The target was an antitoxin of the VbhA family from Burkholderiaceae.

Target sequence: MAKKLNSTERQRELRERFRQADAISRLEGYEPDDFEEAQKERLIVGEITAEEFIAIMAAYAREGALGRMR

Starting nanobody, numbered sequentially rather than by an antibody scheme: QVQLVETGGGLVQTGGSLRLSCKASGRTFSTSWMGWFRQAPGKERDFVAKISRLGSPITYADSVKGRFTISRDNASNMVYLLMNNLKPEDTAVYYCAAAYRFYFLDDIEKEFDYWGQGTQVTVSS

In silico complex, binder last:
């Protein structure tokens, strides 16, 4: 069964929020990598929830942040 | 790992002012969004203010807009909350919080990964 994913309006809203977040991050010297871009697309289409997206990215950042903090 | 320690809480009269400080330890402070939240007895924790890695943009909860000012000093790893014109309804434990990334999703609190122990602010009539 194809699940009813996010509406076109919701997808446009989420893309705009990510555009804003990425613009701020680029000014701060950060570029999203392919992993982050893939998770954003999953959230945008509704494959994962916002809570799942945040948890995935928090875990991913902890792995990278620990390495970079060394 | 980021550790956050709030200071500056206390008892103040209605109309008074207080400045909270949050000392962040760890190498990720300058790469973190910082925020303040508060929790009154018997209530859920509420968003107060957040500030980006470089100090702009800043967002305030409507209930504190115009009275509270968030700021940060990345050289000293400090974030501040200046609270003016305090009211009894501002009485709460105030928490400092940090997030490596902020995505502007619907639930602001869930985007923050690290939390301080809190500092009590009591505003008397």
């Amino acid at each position: 069964m194809a699940k009813k994913l996010n509406s076109t309006e919701r997808q446009r809203e989420l893309r705009e929020r990510f555009r804003q977040a990425d613009a701020i991050s680029r000014l701060e010297g950060y570029e999203p990598d392919d992993f982050e871009e893939a998770q954003k697309e999953r959230l945008i289409v509704g494959e994962i929830t916002a809570e799942e997206f945040i948890a995935i990215m928090a875990a991913y950042a902890r792995e990278g942040a620990l390495g970079r903090m060394r | 790992q980021v550790q956050l320690v709030e200071t500056g809480g206390g008892l103040v009269q209605t109309g008074g002012s207080l400045r909270l400080s949050c000392k962040a330890s760890g190498r990720t402070f300058s790469t973190s969004w910082m925020g303040w939240f508060r929790q009154a007895p018997g209530k859920e924790r509420d968003f107060v203010a957040k500030i980006s890695r470089l100090g702009s943009p800043i967002t305030y909860a409507d209930s504190v807009k115009g009275r509270f000012t968030i700021s940060r000093d990345n050289a000293s790893n400090m974030v501040y909350l200046l609270m003016n014109n305090l009211k009894p309804e501002d009485t709460a434990v105030y928490y400092c919080a940090a997030a490596y990334r902020f995505y502007f999703l619907d639930d602001i609190e869930k985007e923050f990964d690290y939390w301080g122990q809190g500092t009590q602010v009591t505003v008397s009539s």

All structures and binding effects here were computed, not observed.

Here was the takeaway for the first trial, Y103M: predicted binding deteriorated. In CDR3, Y103 had nestled against the target's F18, E36, F53 and M57 and hydrogen-bonded to E36. Methionine has neither ring nor hydroxyl, which may explain the loss, but the variant could not be placed reliably. The starting design remained the incumbent.

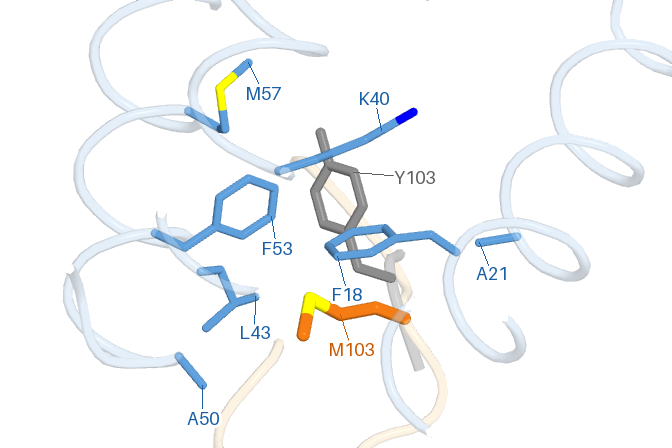
Y103M near the target's F18, F53 and M57, with the old side chain gray, the new one orange and target residues blue. Dashes in these pictures mark polar contacts in a single prediction; the description keeps to bonds found in a majority of the models.

Introducing R101W in CDR3 gave much tighter predicted binding. Arginine had packed against and hydrogen-bonded to the target's Y30 and formed a salt bridge with E36. Tryptophan gave up the polar links but lay across the target's Y30, M57, A61 and R68, and that broader burial probably paid for them. The binder's S52 also gained a hydrogen bond to the target's E28. This became the incumbent.

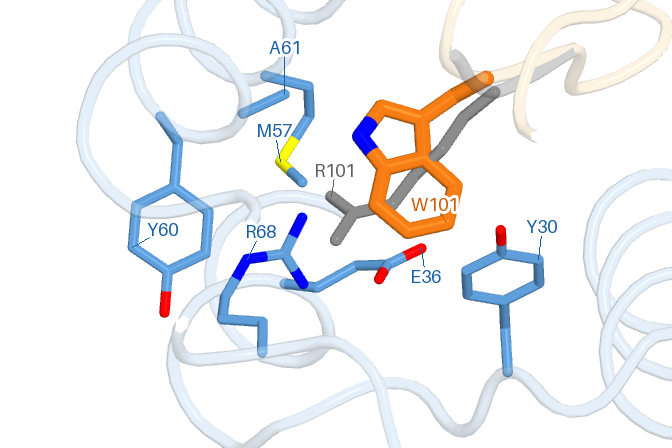
R101W with the target's Y30, E36, M57, A61 and R68.

The combination of T31R, F104L and D106G was predicted to weaken binding sharply. In CDR1, R31 added a hydrogen bond to the target's Y30 but lost threonine's contact with M69. In CDR3, L104 kept the backbone hydrogen bond to the target's R17 but no longer reached I24, and G106 gave up aspartate's salt bridges to R10 and R17. Those bridges looked costly to lose, though no mutation was tested separately.

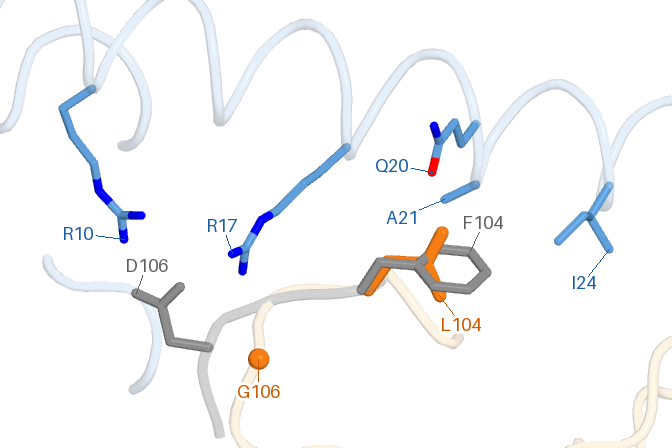
F104L and D106G with the target's R10, R17, Q20, A21 and I24.

Next came S52M in CDR2. Predicted verdict: a large loss. Methionine traded serine's hydrogen bond to the target's E28 for packing against I24, L27 and E28. Meanwhile, the binder's R53 and L54 both lost their backbone hydrogen bonds to E28, suggesting that in this background the larger side chain unseated the loop.

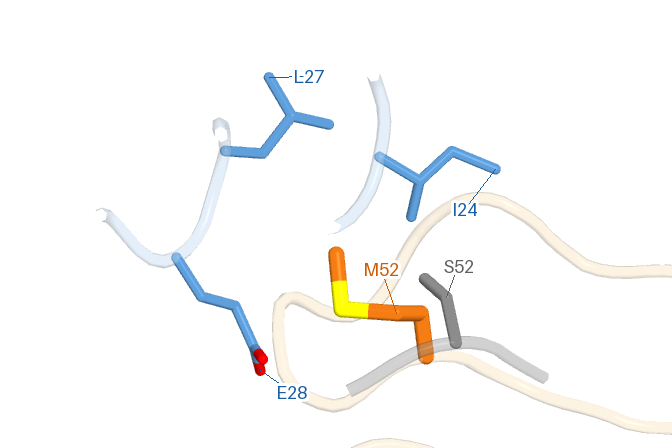
S52M beside the target's I24, L27 and E28.

With R53N, also in CDR2, the incumbent remained by far the better predicted binder. Arginine had hydrogen-bonded to the target's S25, packed against E28 and Y30, and held E28 through both a salt bridge and a backbone hydrogen bond. Short, neutral asparagine would lack that reach and charge, though no dependable model emerged to confirm this.

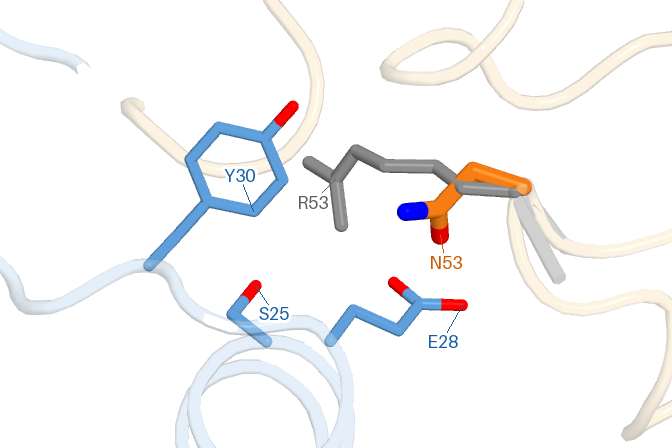
R53N laid onto the earlier design's pose, near the target's S25, E28 and Y30.

Relative to the incumbent, S52L, Y100N and Y103N together made a far poorer predicted binder. They removed serine's hydrogen bond to the target's E28 and two CDR3 rings, one resting on the target's A61 and the other in the F18/F53/M57 patch. Asparagine is a poor match for such greasy surfaces, but the binding geometry was uncertain and blame could not be divided.

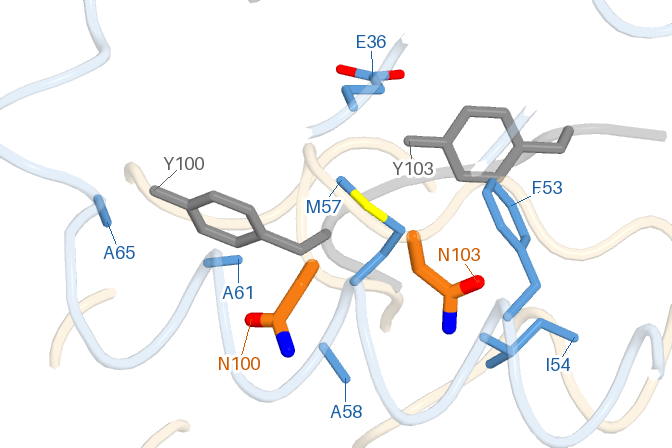
Y103N and Y100N laid onto the earlier design's pose, near the target's E36, F53, M57 and A61.

For Y100G alone, the takeaway was that predicted binding deteriorated badly. The tyrosine's only steady partner had been the target's A61, which seemed too little to explain the drop. Glycine may also have loosened CDR3, but the variant never settled into a convincing arrangement.

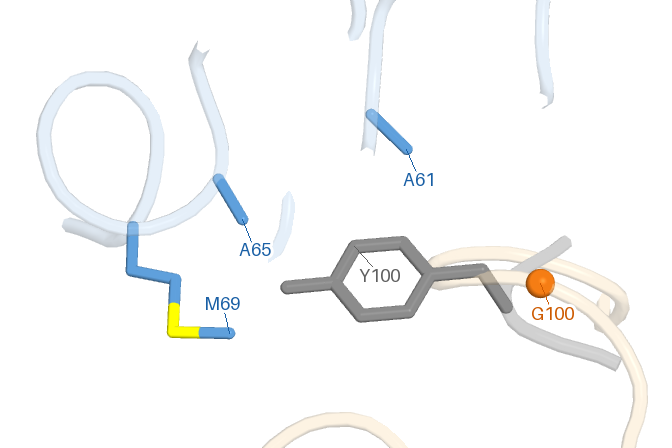
Y100G laid onto the earlier design's pose, near the target's A61, A65 and M69.

Introducing S52M, P57K and W101R together gave tighter predicted binding. M52 packed against the target's I24 and E28, while K57 only grazed I24, where proline had rested. The restored R101 gave up tryptophan's wide footprint but hydrogen-bonded to the target's S25 and Y30. Elsewhere, the binder's G55 and R27 gained hydrogen bonds to the target's E28 and A65 respectively, S56 met the target's L27, and R53 lost its salt bridge.

Since S52M alone had hurt badly, one or both companions apparently changed how methionine was accommodated. All three were carried into the new incumbent.

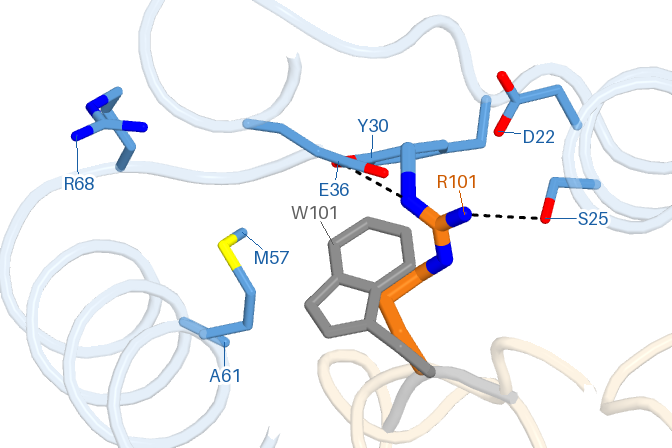
W101R among the target's D22, S25, Y30, E36 and M57.

R101Q was predicted to weaken binding greatly. Glutamine kept the hydrogen bond to the target's S25 but lost both packing and hydrogen bonding with Y30, and the binder's R27 let go of the target's A65. Since arginine and tryptophan had both covered Y30, that contact probably mattered.

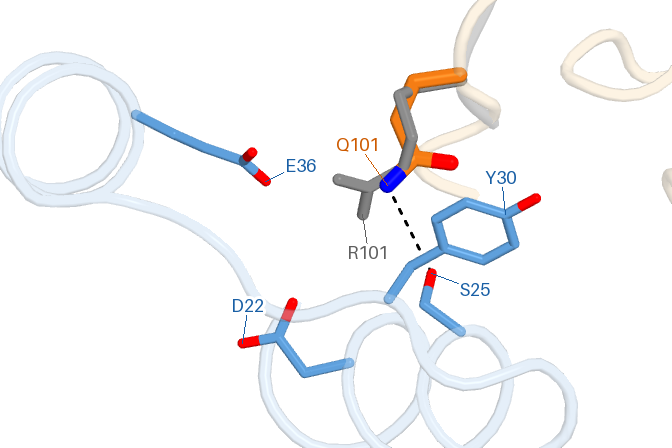
R101Q with the target's D22, S25, Y30 and E36.

The next trial was K57R in CDR2. Predicted verdict: about neutral. Lysine had brushed the target's I24, and arginine brushed I24 and L27. Swapping one long cation for another at the rim changed little, and the incumbent kept K57.

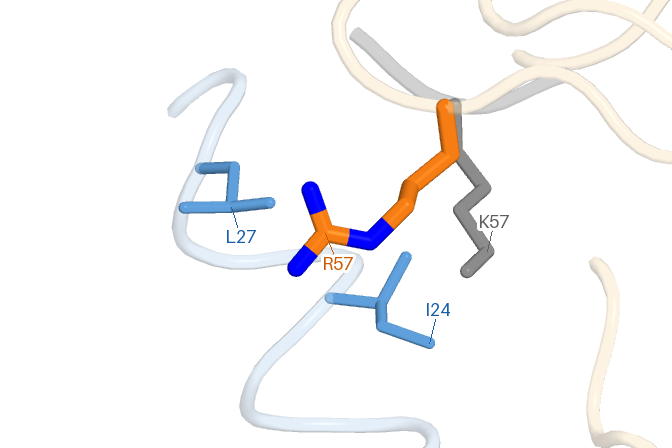
K57R near the target's I24 and L27.

With F29I in CDR1, the incumbent stayed well ahead in predicted binding. Neither residue touched the target steadily, so direct contacts did not explain this. The ring may have supported the loops, because the binder's R27, S56 and Y100 each lost a contact, although others appeared.

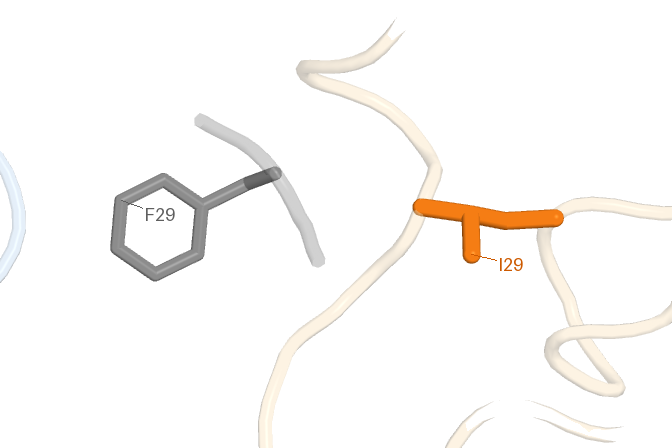
F29I with the old binder laid onto the new pose and no target residue close enough to draw.

Relative to the incumbent, R101H made a poorer predicted binder. Histidine kept the hydrogen bond to the target's S25 and the packing on Y30, but lost the hydrogen bond to Y30, and the binder's R27 again left the target's A65. Retaining some cover over Y30 may be why it cost less than glutamine.

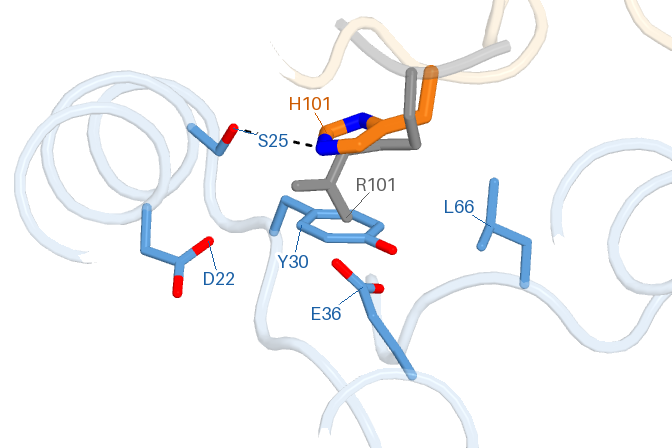
R101H with the target's D22, S25, Y30 and E36.

The takeaway for L105A in CDR3 was a steep decline in predicted binding. Leucine had filled a hydrophobic patch formed by the target's L43, F53 and I54, whereas alanine merely skimmed R17. The binder's F104 shifted toward the vacancy and abandoned the target's A21 and I24, apparently filling one hole by opening another.

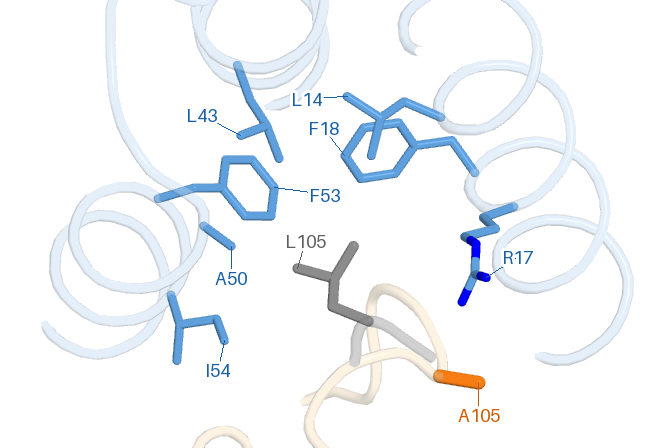
L105A among the target's R17, F18, L43, F53 and I54.

Introducing F102L in CDR3 gave tighter predicted binding. Both side chains made only glancing contact with the target's A21, so the benefit was probably indirect. The binder's L105 gained a backbone hydrogen bond to the target's R17 and packing against F18, and the binder's S32 met the target's Y30, though K110 lost its packing on the target's E51. Leucine may have let the loop seat better. This became the incumbent.

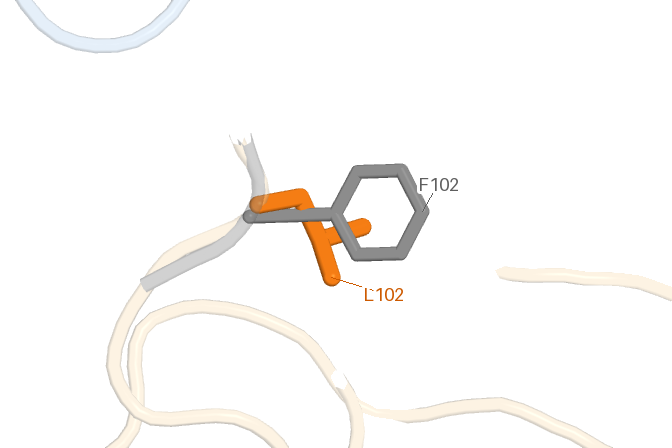
F102L, with no target residue close enough to draw.

The reversion M52S was predicted to weaken binding. Serine regained its hydrogen bond to the target's E28 but surrendered the packing on I24 and E28, and the binder's S32 left the target's Y30. This isolated methionine as helpful in the current background, the opposite of its effect alongside the binder's P57 and W101.

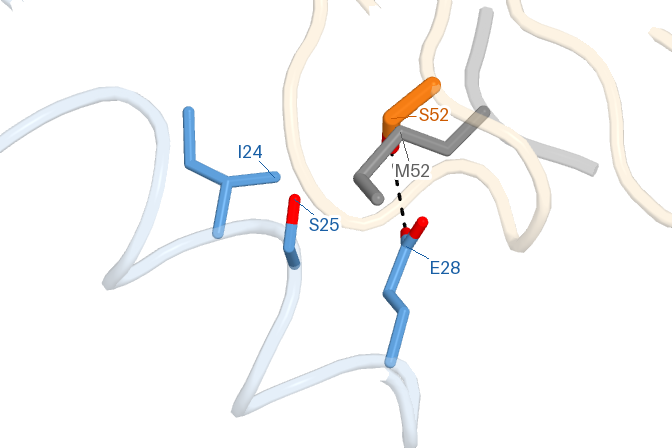
M52S beside the target's I24, S25 and E28.

Then came D113M in CDR3. Predicted verdict: roughly even. Methionine packed against the target's A58, which aspartate had hardly reached, and the binder's Q1 and Y100 picked up contacts with the target's R62 and A58 respectively. These seemingly peripheral additions bought no clear advantage, so D113 stayed.

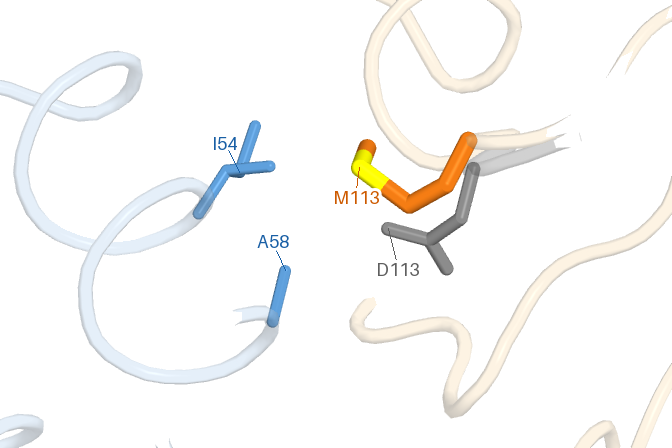
D113M near the target's I54 and A58.

The best design overall carried S52M, P57K and F102L, with position 101 back at arginine. It was predicted to bind far better than the start, with a confidently modelled interface.

Final sequence: QVQLVETGGGLVQTGGSLRLSCKASGRTFSTSWMGWFRQAPGKERDFVAKIMRLGSKITYADSVKGRFTISRDNASNMVYLLMNNLKPEDTAVYYCAAAYRLYFLDDIEKEFDYWGQGTQVTVSS

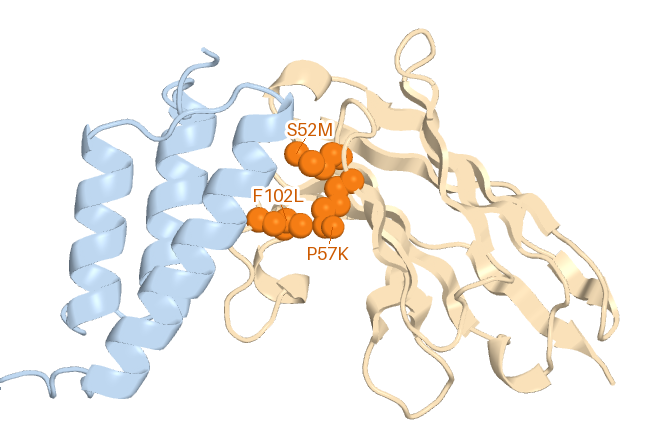
The final complex, with the target pale blue, the binder pale orange and side chains that differ from the start as orange spheres.

The predictions favored a CDR3 that covered the target's hydrophobic surface: Y103 against F18, F53 and M57, L105 against F18, L43, F53 and I54, and Y100 against A61 and R62. The binder's F104 on the target's A21 and I24, and its acidic D106 paired with the target's R10 and R17, also looked worth keeping, though they were only changed together. Position 101 favored a large side chain covering the target's Y30. Tryptophan excelled in the starting background, while arginine beat glutamine and histidine later and, in the final model, formed salt bridges with the target's D22 and E36.

In CDR2, the favored arrangement held the target's E28 through backbone hydrogen bonds from binder residues 53 to 56. Arginine was preferred to asparagine at 53, lysine and arginine served equally at 57, and methionine at 52 helped only in the right company. Away from direct contact, the binder did better with phenylalanine at 29 and leucine at 102. The predictions argued against stripping the rings from 100 or 103, shrinking L105, or assuming that a mutation would behave the same way once its neighbors had changed.